# An antibody Fv against a Streptomyces phosphopantetheine-binding protein

The target, a phosphopantetheine-binding protein from Streptomyces sp. MUSC 14: MNWDKRFEELLREYLPFLGADVPLEDDTDLRVSGLDSLGAVELLGSLEGAYGIHFVDDVLTLDTFATPAALWQTMTRLQQKKAA

The starting antibody Fv: VH: QVQLPESGPRLVKPSETLSLTCSVSGEFIKKRGIAWTWIRQHPGKGLEWIGNILARGIILYSPSLKTRLTISIDTSKNQFYLRLNSATAADTAVYYCARRQQPEGLSSSFGDTIDVWGQGTTVTVSS VL: DIVMTQSPLSLPVTPGEPASISCRSSQSSLDSDAIHDLDWYLQKPGQSPQLLIYLDSIRYSGVPDRFSGSGSGTYFTLKISRVEAEDVGVYYCMQGGLRGYTFGQGTKVEIK

Co-folded model of the target and the binder:
Amino acid sequence: MNWDKRFEELLREYLPFLGADVPLEDDTDLRVSGLDSLGAVELLGSLEGAYGIHFVDDVLTLDTFATPAALWQTMTRLQQKKAA
Amino acid sequence: QVQLPESGPRLVKPSETLSLTCSVSGEFIKKRGIAWTWIRQHPGKGLEWIGNILARGIILYSPSLKTRLTISIDTSKNQFYLRLNSATAADTAVYYCARRQQPEGLSSSFGDTIDVWGQGTTVTVSS
Amino acid sequence: DIVMTQSPLSLPVTPGEPASISCRSSQSSLDSDAIHDLDWYLQKPGQSPQLLIYLDSIRYSGVPDRFSGSGSGTYFTLKISRVEAEDVGVYYCMQGGLRGYTFGQGTKVEIK
């Protein structure tokens, strides 16, 4: 998955158990890496601000916040709808 | 021991701004993983969540109050604030500040809760 | 908007007997795989609320084991296996999620 550098920097701020030198992979488990519910609230707000998107309630699911790939794919879909 | 005393004027005139302060003691307000929360309770009625502010400045507002509501934080004073514009008698309530976070010993999961409540302060909106 | 509906709103009890309070969410966690949890709080007369149960069923530290929470989907239950006099007060459920929190309207438990 080819997310941009800004996405990775924002996401890593909420993954305290992921070492700085450990690659962020498509299937990295975000909860095991330290993402909790309040971290997800902050991450959600940060991503909305940074990318000018709004996460609708339908996408606020456990699967969306499971991996970097799932989260990035959701963001890409929301950005495409905004641009259309 | 964390304590969350509320303070501010107890009488507010209609159309004026209701303003409250929560002074956090026993913990740094800038600590990550905490939602600093305002909750109110109308006379003889139930609890209503107003909103909260997180350490990085993300704010959640109750949809019913959002257009009149401002929550802010001052890390240098270890305080967070509630401002509710255009007060009406319907805003008469006991106001609580509260801390929402993951309880100690819980494994990393989506499981945050309100574990500390202030004592509450009564605000009356009346002419 | 999520609406939390508690039943009953008033619950007269006899000490030593069981009691049960239900809470229904307008939004199901099982149907949508949504991120949210359910808490139970007790507000004793003249006091601030206190946490009893979080994550649907986990007792908070120091809460007696006569209190238990259960539920799934849109329907949740708080049970008191043997009510004691100090259990009087108003019980609230609260559903939390990534966008905010909603309390039920409360259940007043009192000795009859």
């Amino acid at each position: 998955m080819n997310w941009d550098k800004r996405f990775e920097e924002l996401l890593r701020e909420y993954l305290p158990f992921l070492g700085a030198d450990v690659p962020l992979e498509d299937d990295t488990d975000l909860r095991v890496s330290g993402l909790d519910s309040l971290g997800a609230v902050e991450l959600l707000g940060s991503l909305e601000g940074a990318y000018g998107i709004h996460f609708v309630d339908d996408v606020l699911t456990l699967d969306t916040f499971a991996t970097p790939a799932a989260l990035w794919q959701t963001m890409t879909r929301l950005q495409q709808k905004k641009a259309a | 021991q964390v304590q969350l005393p509320e303070s501010g004027p107890r009488l507010v005139k209609p159309s004026e701004t209701l303003s409250l302060t929560c002074s956090v003691s026993g913990e740094f307000i800038k600590k990550r993983g905490i939602a600093w929360t305002w909750i109110r309770q109308h006379p003889g009625k139930g609890l209503e969540w107003i909103g909260n502010i997180l350490a990085r400045g993300i704010i959640l507002y109750s949809p019913s109050l959002k257009t009149r509501l401002t929550i802010s934080i001052d890390t240098s004073k270890n305080q967070f604030y509630l401002r509710l514009n255009s007060a009406t008698a319907a805003d008469t309530a006991v106001y609580y500040c509260a801390r929402r976070q993951q309880p100690e010993g819980l494994s990393s999961s989506f499981g945050d809760t309100i574990d500390v409540w202030g004592q509450g302060t009564t605000v009356t909106v009346s002419s | 908007d999520i609406v939390m509906t508690q039943s009953p709103l008033s619950l007269p009890v006899t000490p030593g007997e069981p009691a049960s309070i239900s809470c229904r969410s307008s939004q199901s966690s099982l149907d949508s795989d949504a991120i949210h949890d359910l808490d139970w709080y007790l507000q004793k007369p003249g006091q601030s609320p206190q946490l009893l149960i979080y994550l649907d069923s986990i007792r908070y530290s120091g809460v007696p084991d006569r209190f238990s929470g259960s539920g799934s989907g849109t329907y949740f239950t708080l049970k008191i296996s043997r009510v004691e006099a100090e259990d009087v007060g108003v019980y609230y459920c609260m559903q939390g999620g990534l966008r905010g929190y909603t309390f039920g309207q409360g259940t007043k438990v009192e000795i009859k």

The site is largely helical, with hydrophobic target residues L38, V41, L44, L60, L62 and F65 among acidic E13, E42 and E48. Numbering runs sequentially along each chain, not by an antibody scheme. All structures and binding outcomes here are computed rather than measured. Each candidate is made from, and compared with, the best design so far.

## Contacts across both chains

Problem: What's the binding outcome of heavy R32K + heavy G33A + light R99N?

Solution: A large predicted reduction. Originally, heavy R32 hydrogen-bonds to the target's E13 backbone, and heavy G33 grazes L38. Light R99 forms a salt bridge with target E48, bonds to the F55 backbone and lies against L44 and L60. Asparagine lacks that reach and charge, a plausible cost, but the candidate has no reliable pose to check.

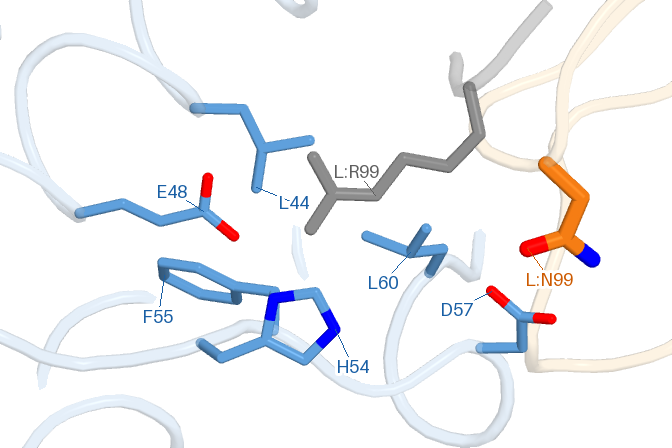
Light R99N overlaid on the earlier pose near target E48 and F55, with the old side chain gray, the new one orange and target residues blue. Throughout, dashed lines are the polar contacts of just the one model drawn; the description keeps to bonds found in a majority of the models.

Problem: State whether heavy F110H + heavy D112S + light I35L is favourable or unfavourable for binding.

Solution: Strongly unfavourable, by prediction. Heavy F110 and light I35 start out sharing target L62 and F65, while heavy D112 hydrogen-bonds to target S37. Altering these neighbours together may unsettle the fit, though the candidate's placement is too uncertain to tell.

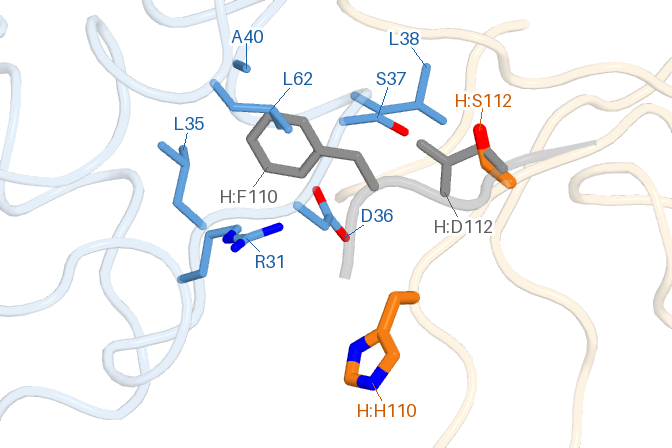
Heavy F110H + D112S overlaid on the earlier pose near target S37 and L62.

Problem: Identify the impact of heavy R32I + light L98G on binding strength.

Solution: Predicted strength falls sharply, and no dependable pose emerges. Isoleucine lacks heavy R32's hydrogen-bonding side chain, and glycine removes the leucine covering target V41 and F65. Either could matter.

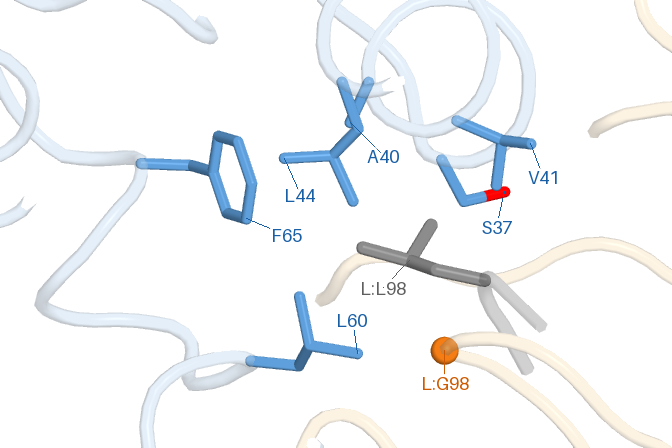
Light L98G beside target V41 and F65.

Problem: Briefly: heavy G33F + heavy L54R + light D33N and binding?

Solution: The mutations impair predicted binding. Heavy G33 and L54 both sit by target L38, where a large ring and a positive charge may be hard to accommodate. Light D33N removes a negative charge near target D63. The new pose is too uncertain to separate their effects.

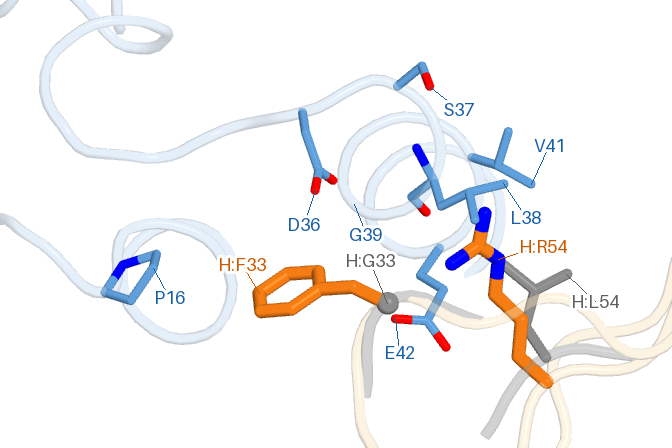
Heavy L54R + G33F overlaid on the earlier pose near target L38 and E42.

## Heavy R56 and the other heavy-chain contacts

Problem: Do heavy R56N + heavy L60M + heavy S108Y weaken or strengthen binding?

Solution: They weaken it in the model. Heavy R56's salt bridge to target E13 and backbone bond to E42 disappear, with asparagine only brushing Y14 and E42. Heavy M60 still meets target V41, and heavy Y108 reaches V32, but light R99 leaves target L44. The lost charge pair is a likely contributor.

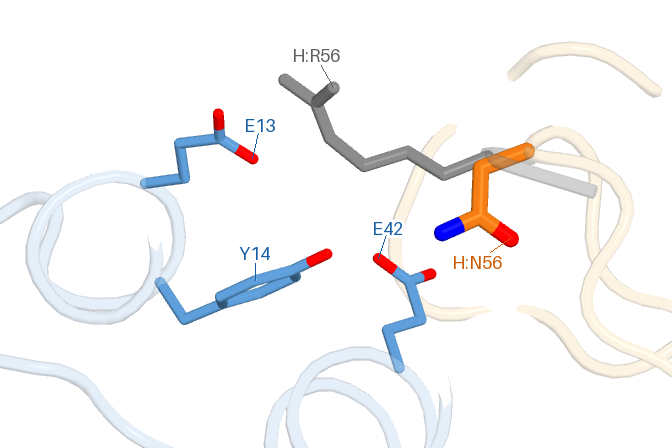
Heavy R56N beside target E13, Y14 and E42.

Problem: Suppose heavy R56K + heavy Q102Y + heavy D112L are introduced. What happens to binding?

Solution: Predicted binding drops steeply, with no trustworthy pose. Lysine keeps heavy R56's charge but not its broad hydrogen-bonding tip. Tyrosine adds bulk near target D36, and leucine cannot make heavy D112's side-chain bond to target S37. The cause stays unresolved.

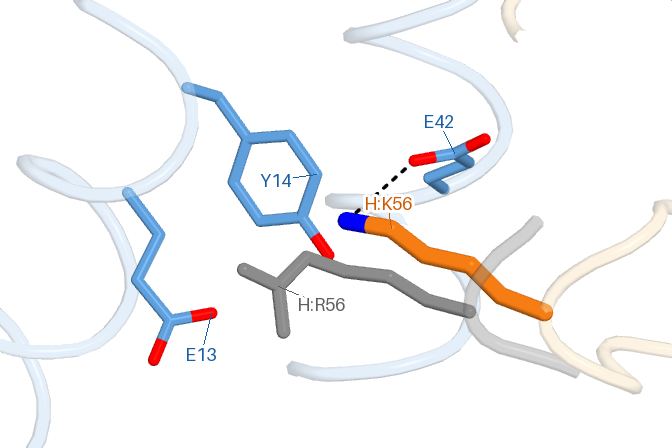
Heavy R56K beside target E13 and E42.

Problem: What's the binding outcome of heavy A35T + heavy R56I + heavy D112P?

Solution: A large computed reduction. Threonine enlarges a residue touching target L38, isoleucine cannot pair with target E13, and proline constrains CDR-H3 beside target S37. These are only suspects, since the model cannot place the candidate confidently.

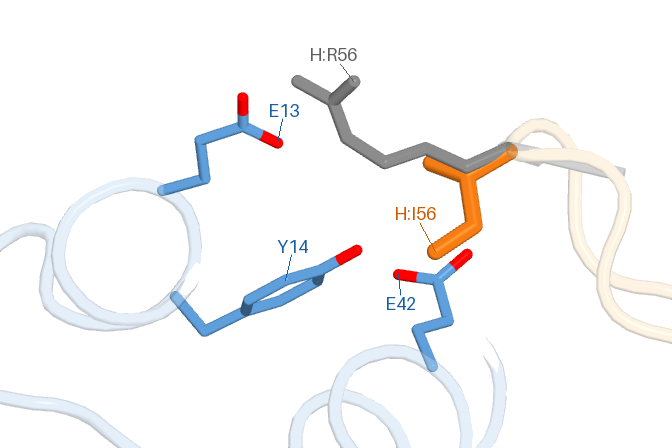
Heavy R56I overlaid on the earlier pose near target E13 and E42.

## The hydrophobic face and its rim

Problem: State whether heavy L54Y + heavy A55S + light I35F is favourable or unfavourable.

Solution: Favourable for predicted binding, and this becomes the best design so far. Heavy Y54 keeps leucine's contacts with target L38 and E42 and adds V41, while heavy S55 stays marginal. Light F35 retains target L62 and F65, trading T61 and a backbone bond to L60 for A40. Light L98 gains target L44. Broader aromatic packing may outweigh the losses, which include hydrogen bonds from heavy R32 and light D33.

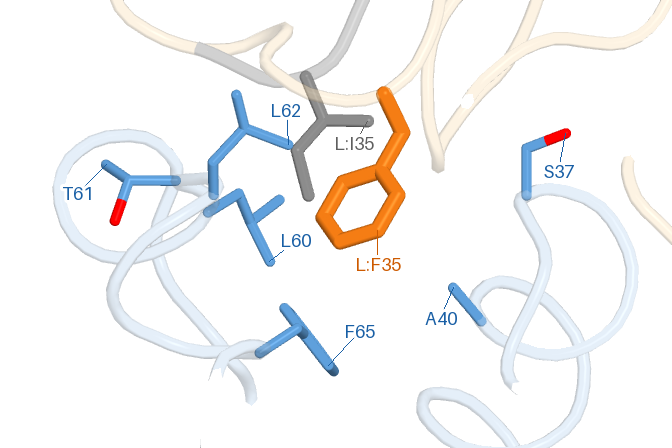
Light I35F beside target A40, L62 and F65.

Problem: Identify the impact of heavy S107W + heavy S108N + light G97M on binding strength.

Solution: Predicted strength is essentially unaffected, so the mutations are not kept. Like the serines, the new heavy residues only skim the target, now at R31 and V32. Light M97 loses glycine's faint touch on target V41. Bulk at this rim seems to add little.

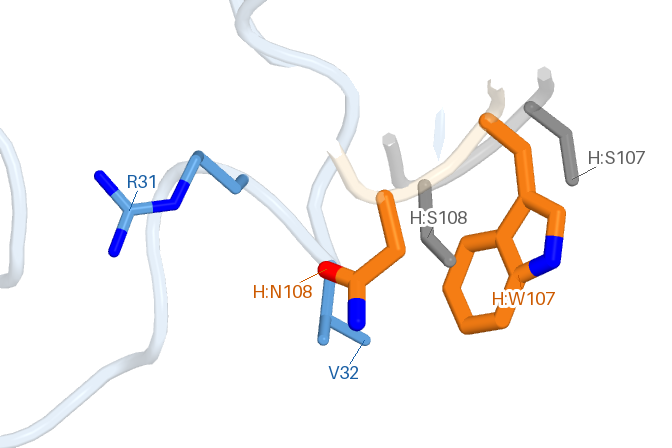
Heavy S107W + S108N beside target R31 and V32.

Problem: Briefly: heavy S108G + light G97A + light R99G and binding?

Solution: They severely impair predicted binding. Heavy 108 and light 97 had little contact to lose, whereas light G99 gives up arginine's salt bridge to target E48, bond to F55 and packing against L44 and L60. That loss is the likeliest explanation.

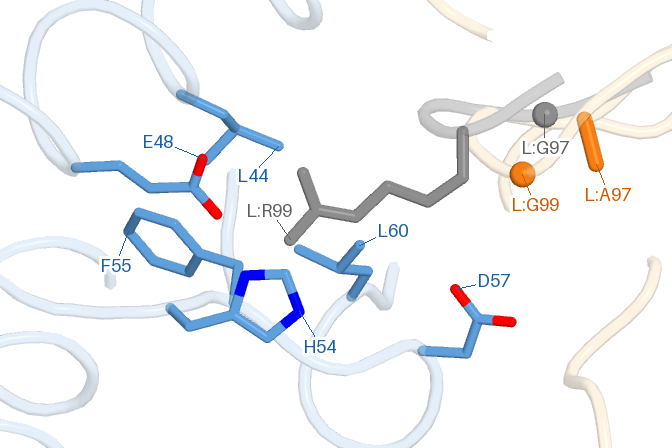
Light R99G + G97A with target L44, E48, F55 and L60.

Problem: Do heavy I58V + heavy L60F + light F35G weaken or strengthen binding?

Solution: They greatly weaken modelled binding. Heavy V58 keeps target E42 and G45, and heavy F60 extends from V41 to L44 and G45. However, light G35 abandons target A40, L62 and F65, the pose shifts, and heavy D112 loses its bond to target S37. Removing the light-chain ring probably costs more than the new contacts return.

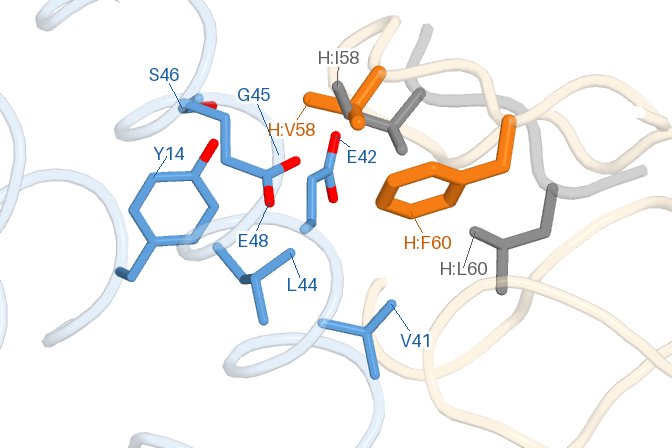
Heavy I58V + L60F beside target V41, E42, L44 and G45.

Problem: Suppose heavy Y54H + heavy S55W + light S32E are introduced. What happens to binding?

Solution: Predicted binding decreases. Heavy H54 loses target L38, although heavy W55 now spreads over Y14, L38, G39 and E42. Light E32 loses serine's faint touch on target L60. The smaller, more polar histidine may suit this surface less well, but the contacts alone don't settle it.

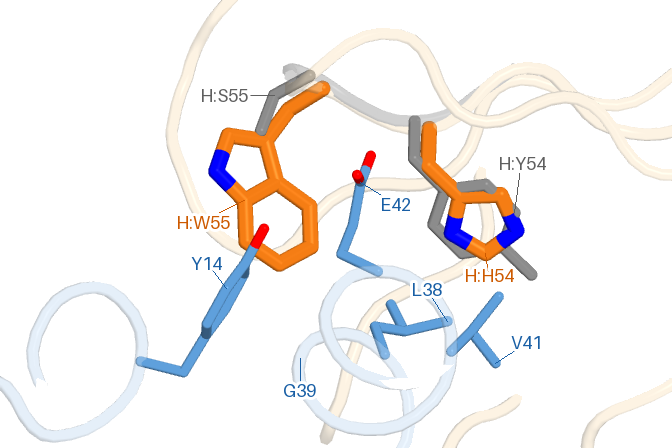
Heavy Y54H + S55W beside target Y14, L38, V41 and E42.

Problem: What's the binding outcome of heavy R100Y + light G97Q + light L98I?

Solution: A predicted reduction, which the contacts don't explain. Heavy Y100 sits more closely against target L38 than arginine did, and light Q97 gives up only a faint touch on V41. Light I98 meets the same target residues as leucine: A40, V41, L44, L60 and F65.

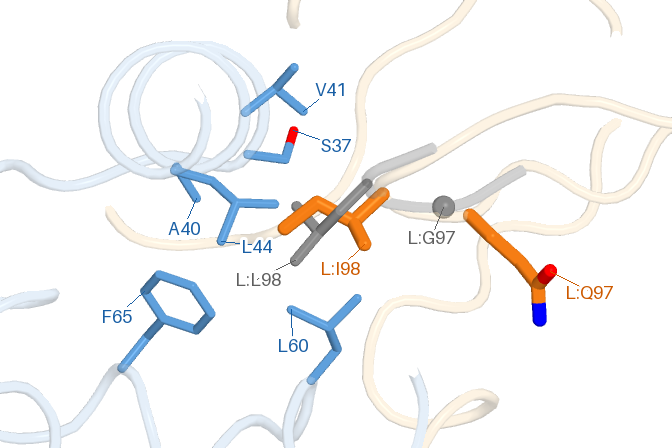
Light L98I + G97Q with target V41, L44, L60 and F65.

## CDR-H3, CDR-L1 and their surroundings

Problem: State whether heavy F28Y + heavy F110H + light D33N is favourable or unfavourable.

Solution: Favourable, by prediction, and all three are carried forward. Heavy 110 moves from target S37 and L62 to R31, light N33 now grazes target L60, and heavy 28 remains out of contact. Heavy R32 regains its bond to target E13, heavy D112 adds a backbone bond to S37, and light F35 trades target L62 for D36. These rearrangements may explain the gain. Heavy F110H and light D33N each appeared in losing candidates earlier, so context seems to matter.

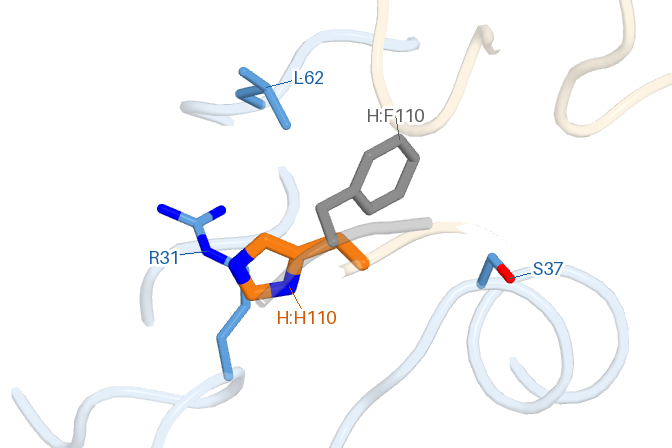
Heavy F110H beside target R31, S37 and L62.

Problem: Identify the impact of heavy Y54H + heavy H110F + heavy D112S on binding strength.

Solution: Computed strength decreases. Heavy H54 again loses target L38, and heavy S112 keeps L38 but drops aspartate's bonds to S37. Heavy F110 spreads from target R31 across L35, D36, S37, A40 and L62, while light F35 loses D36. The two phenylalanines may compete for one surface.

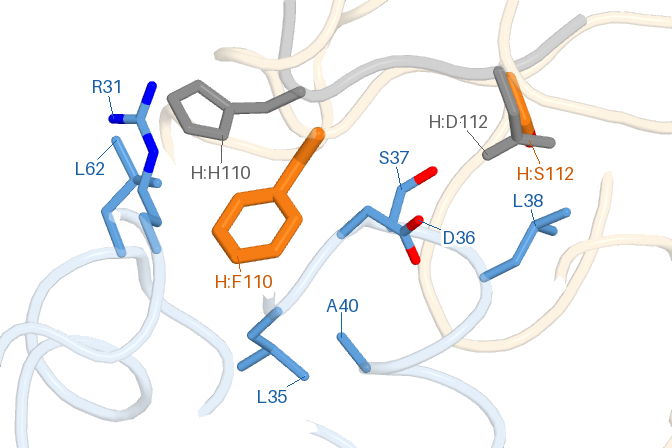
Heavy H110F + D112S beside target R31, D36, S37 and L38.

Problem: Briefly: heavy L60R + light D31L + light S32I and binding?

Solution: They badly impair predicted binding. Heavy R60 still meets target V41, but brings charge to a hydrophobic contact. Light L31, where aspartate had no steady contact, lies against acidic target D57 and D58. Light I32 loses its touch on target L60, and light R99 leaves L44. Mismatched polarity is a plausible cause.

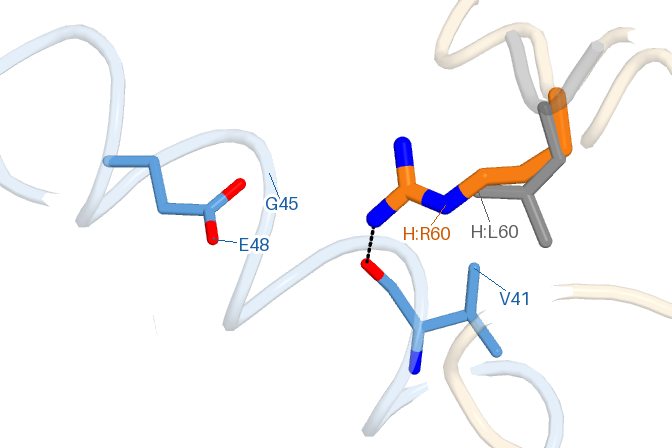
Heavy L60R beside target V41, G45 and E48.

Problem: Do heavy H110D + heavy D112S weaken or strengthen binding?

Solution: They strengthen predicted binding, and both are kept. Heavy D110 leaves target R31 and only brushes S37. Heavy S112 loses the side-chain bond to target S37 but keeps the backbone bond and L38 contact, and heavy R100 settles against L38. A small residue at heavy 110 may leave room for light F35, though neither mutation is tested alone.

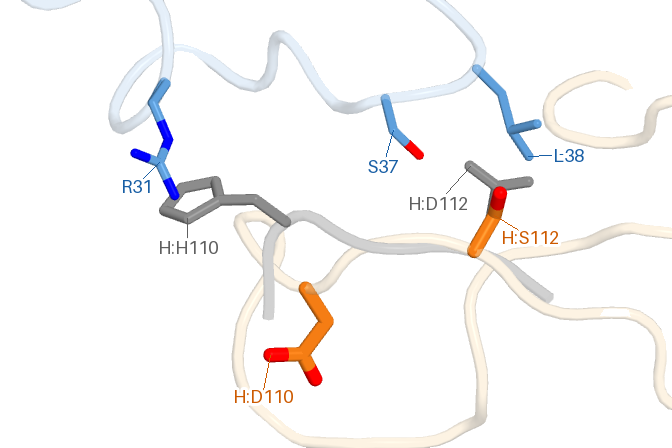
Heavy H110D + D112S beside target R31, S37 and L38.

## The whole interface

This last candidate is the best overall, with a confidently modelled interface and far better predicted binding than the start. It carries heavy F28Y + L54Y + A55S + F110D + D112S and light D33N + I35F.

Its sequence: VH: QVQLPESGPRLVKPSETLSLTCSVSGEYIKKRGIAWTWIRQHPGKGLEWIGNIYSRGIILYSPSLKTRLTISIDTSKNQFYLRLNSATAADTAVYYCARRQQPEGLSSSDGSTIDVWGQGTTVTVSS VL: DIVMTQSPLSLPVTPGEPASISCRSSQSSLDSNAFHDLDWYLQKPGQSPQLLIYLDSIRYSGVPDRFSGSGSGTYFTLKISRVEAEDVGVYYCMQGGLRGYTFGQGTKVEIK

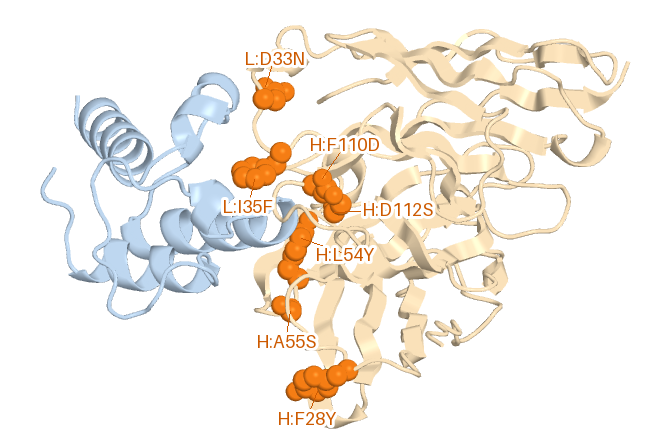
The final complex, with the target pale blue, the binder pale orange and side chains that differ from the start as orange spheres.

Because mutations come in groups, individual preferences are inferences. The predictions favor hydrophobic cover at the centre: tyrosine at heavy 54 over target L38, V41 and E42, phenylalanine at light 35 over A40 and F65, and leucine at light 98 over V41, L44 and L60. Aliphatic heavy I58 and L60 extend that cover.

At the acidic edges, they favor arginines, with heavy R56 paired to target E13 and light R99 to E48. Near target S37, they favor small polar residues at heavy 110 and 112, at least with light F35 present. Backbone bonds complete the fit, joining heavy S109 and S112 to target R31 and S37, and light S32 and A34 to target L62 and L60.

The predictions argue against replacing heavy R56 or light R99, putting glycine at light 35 or 98, placing histidine at heavy 54, or adding charge against target V41. Extra contact alone does not ensure better predicted binding.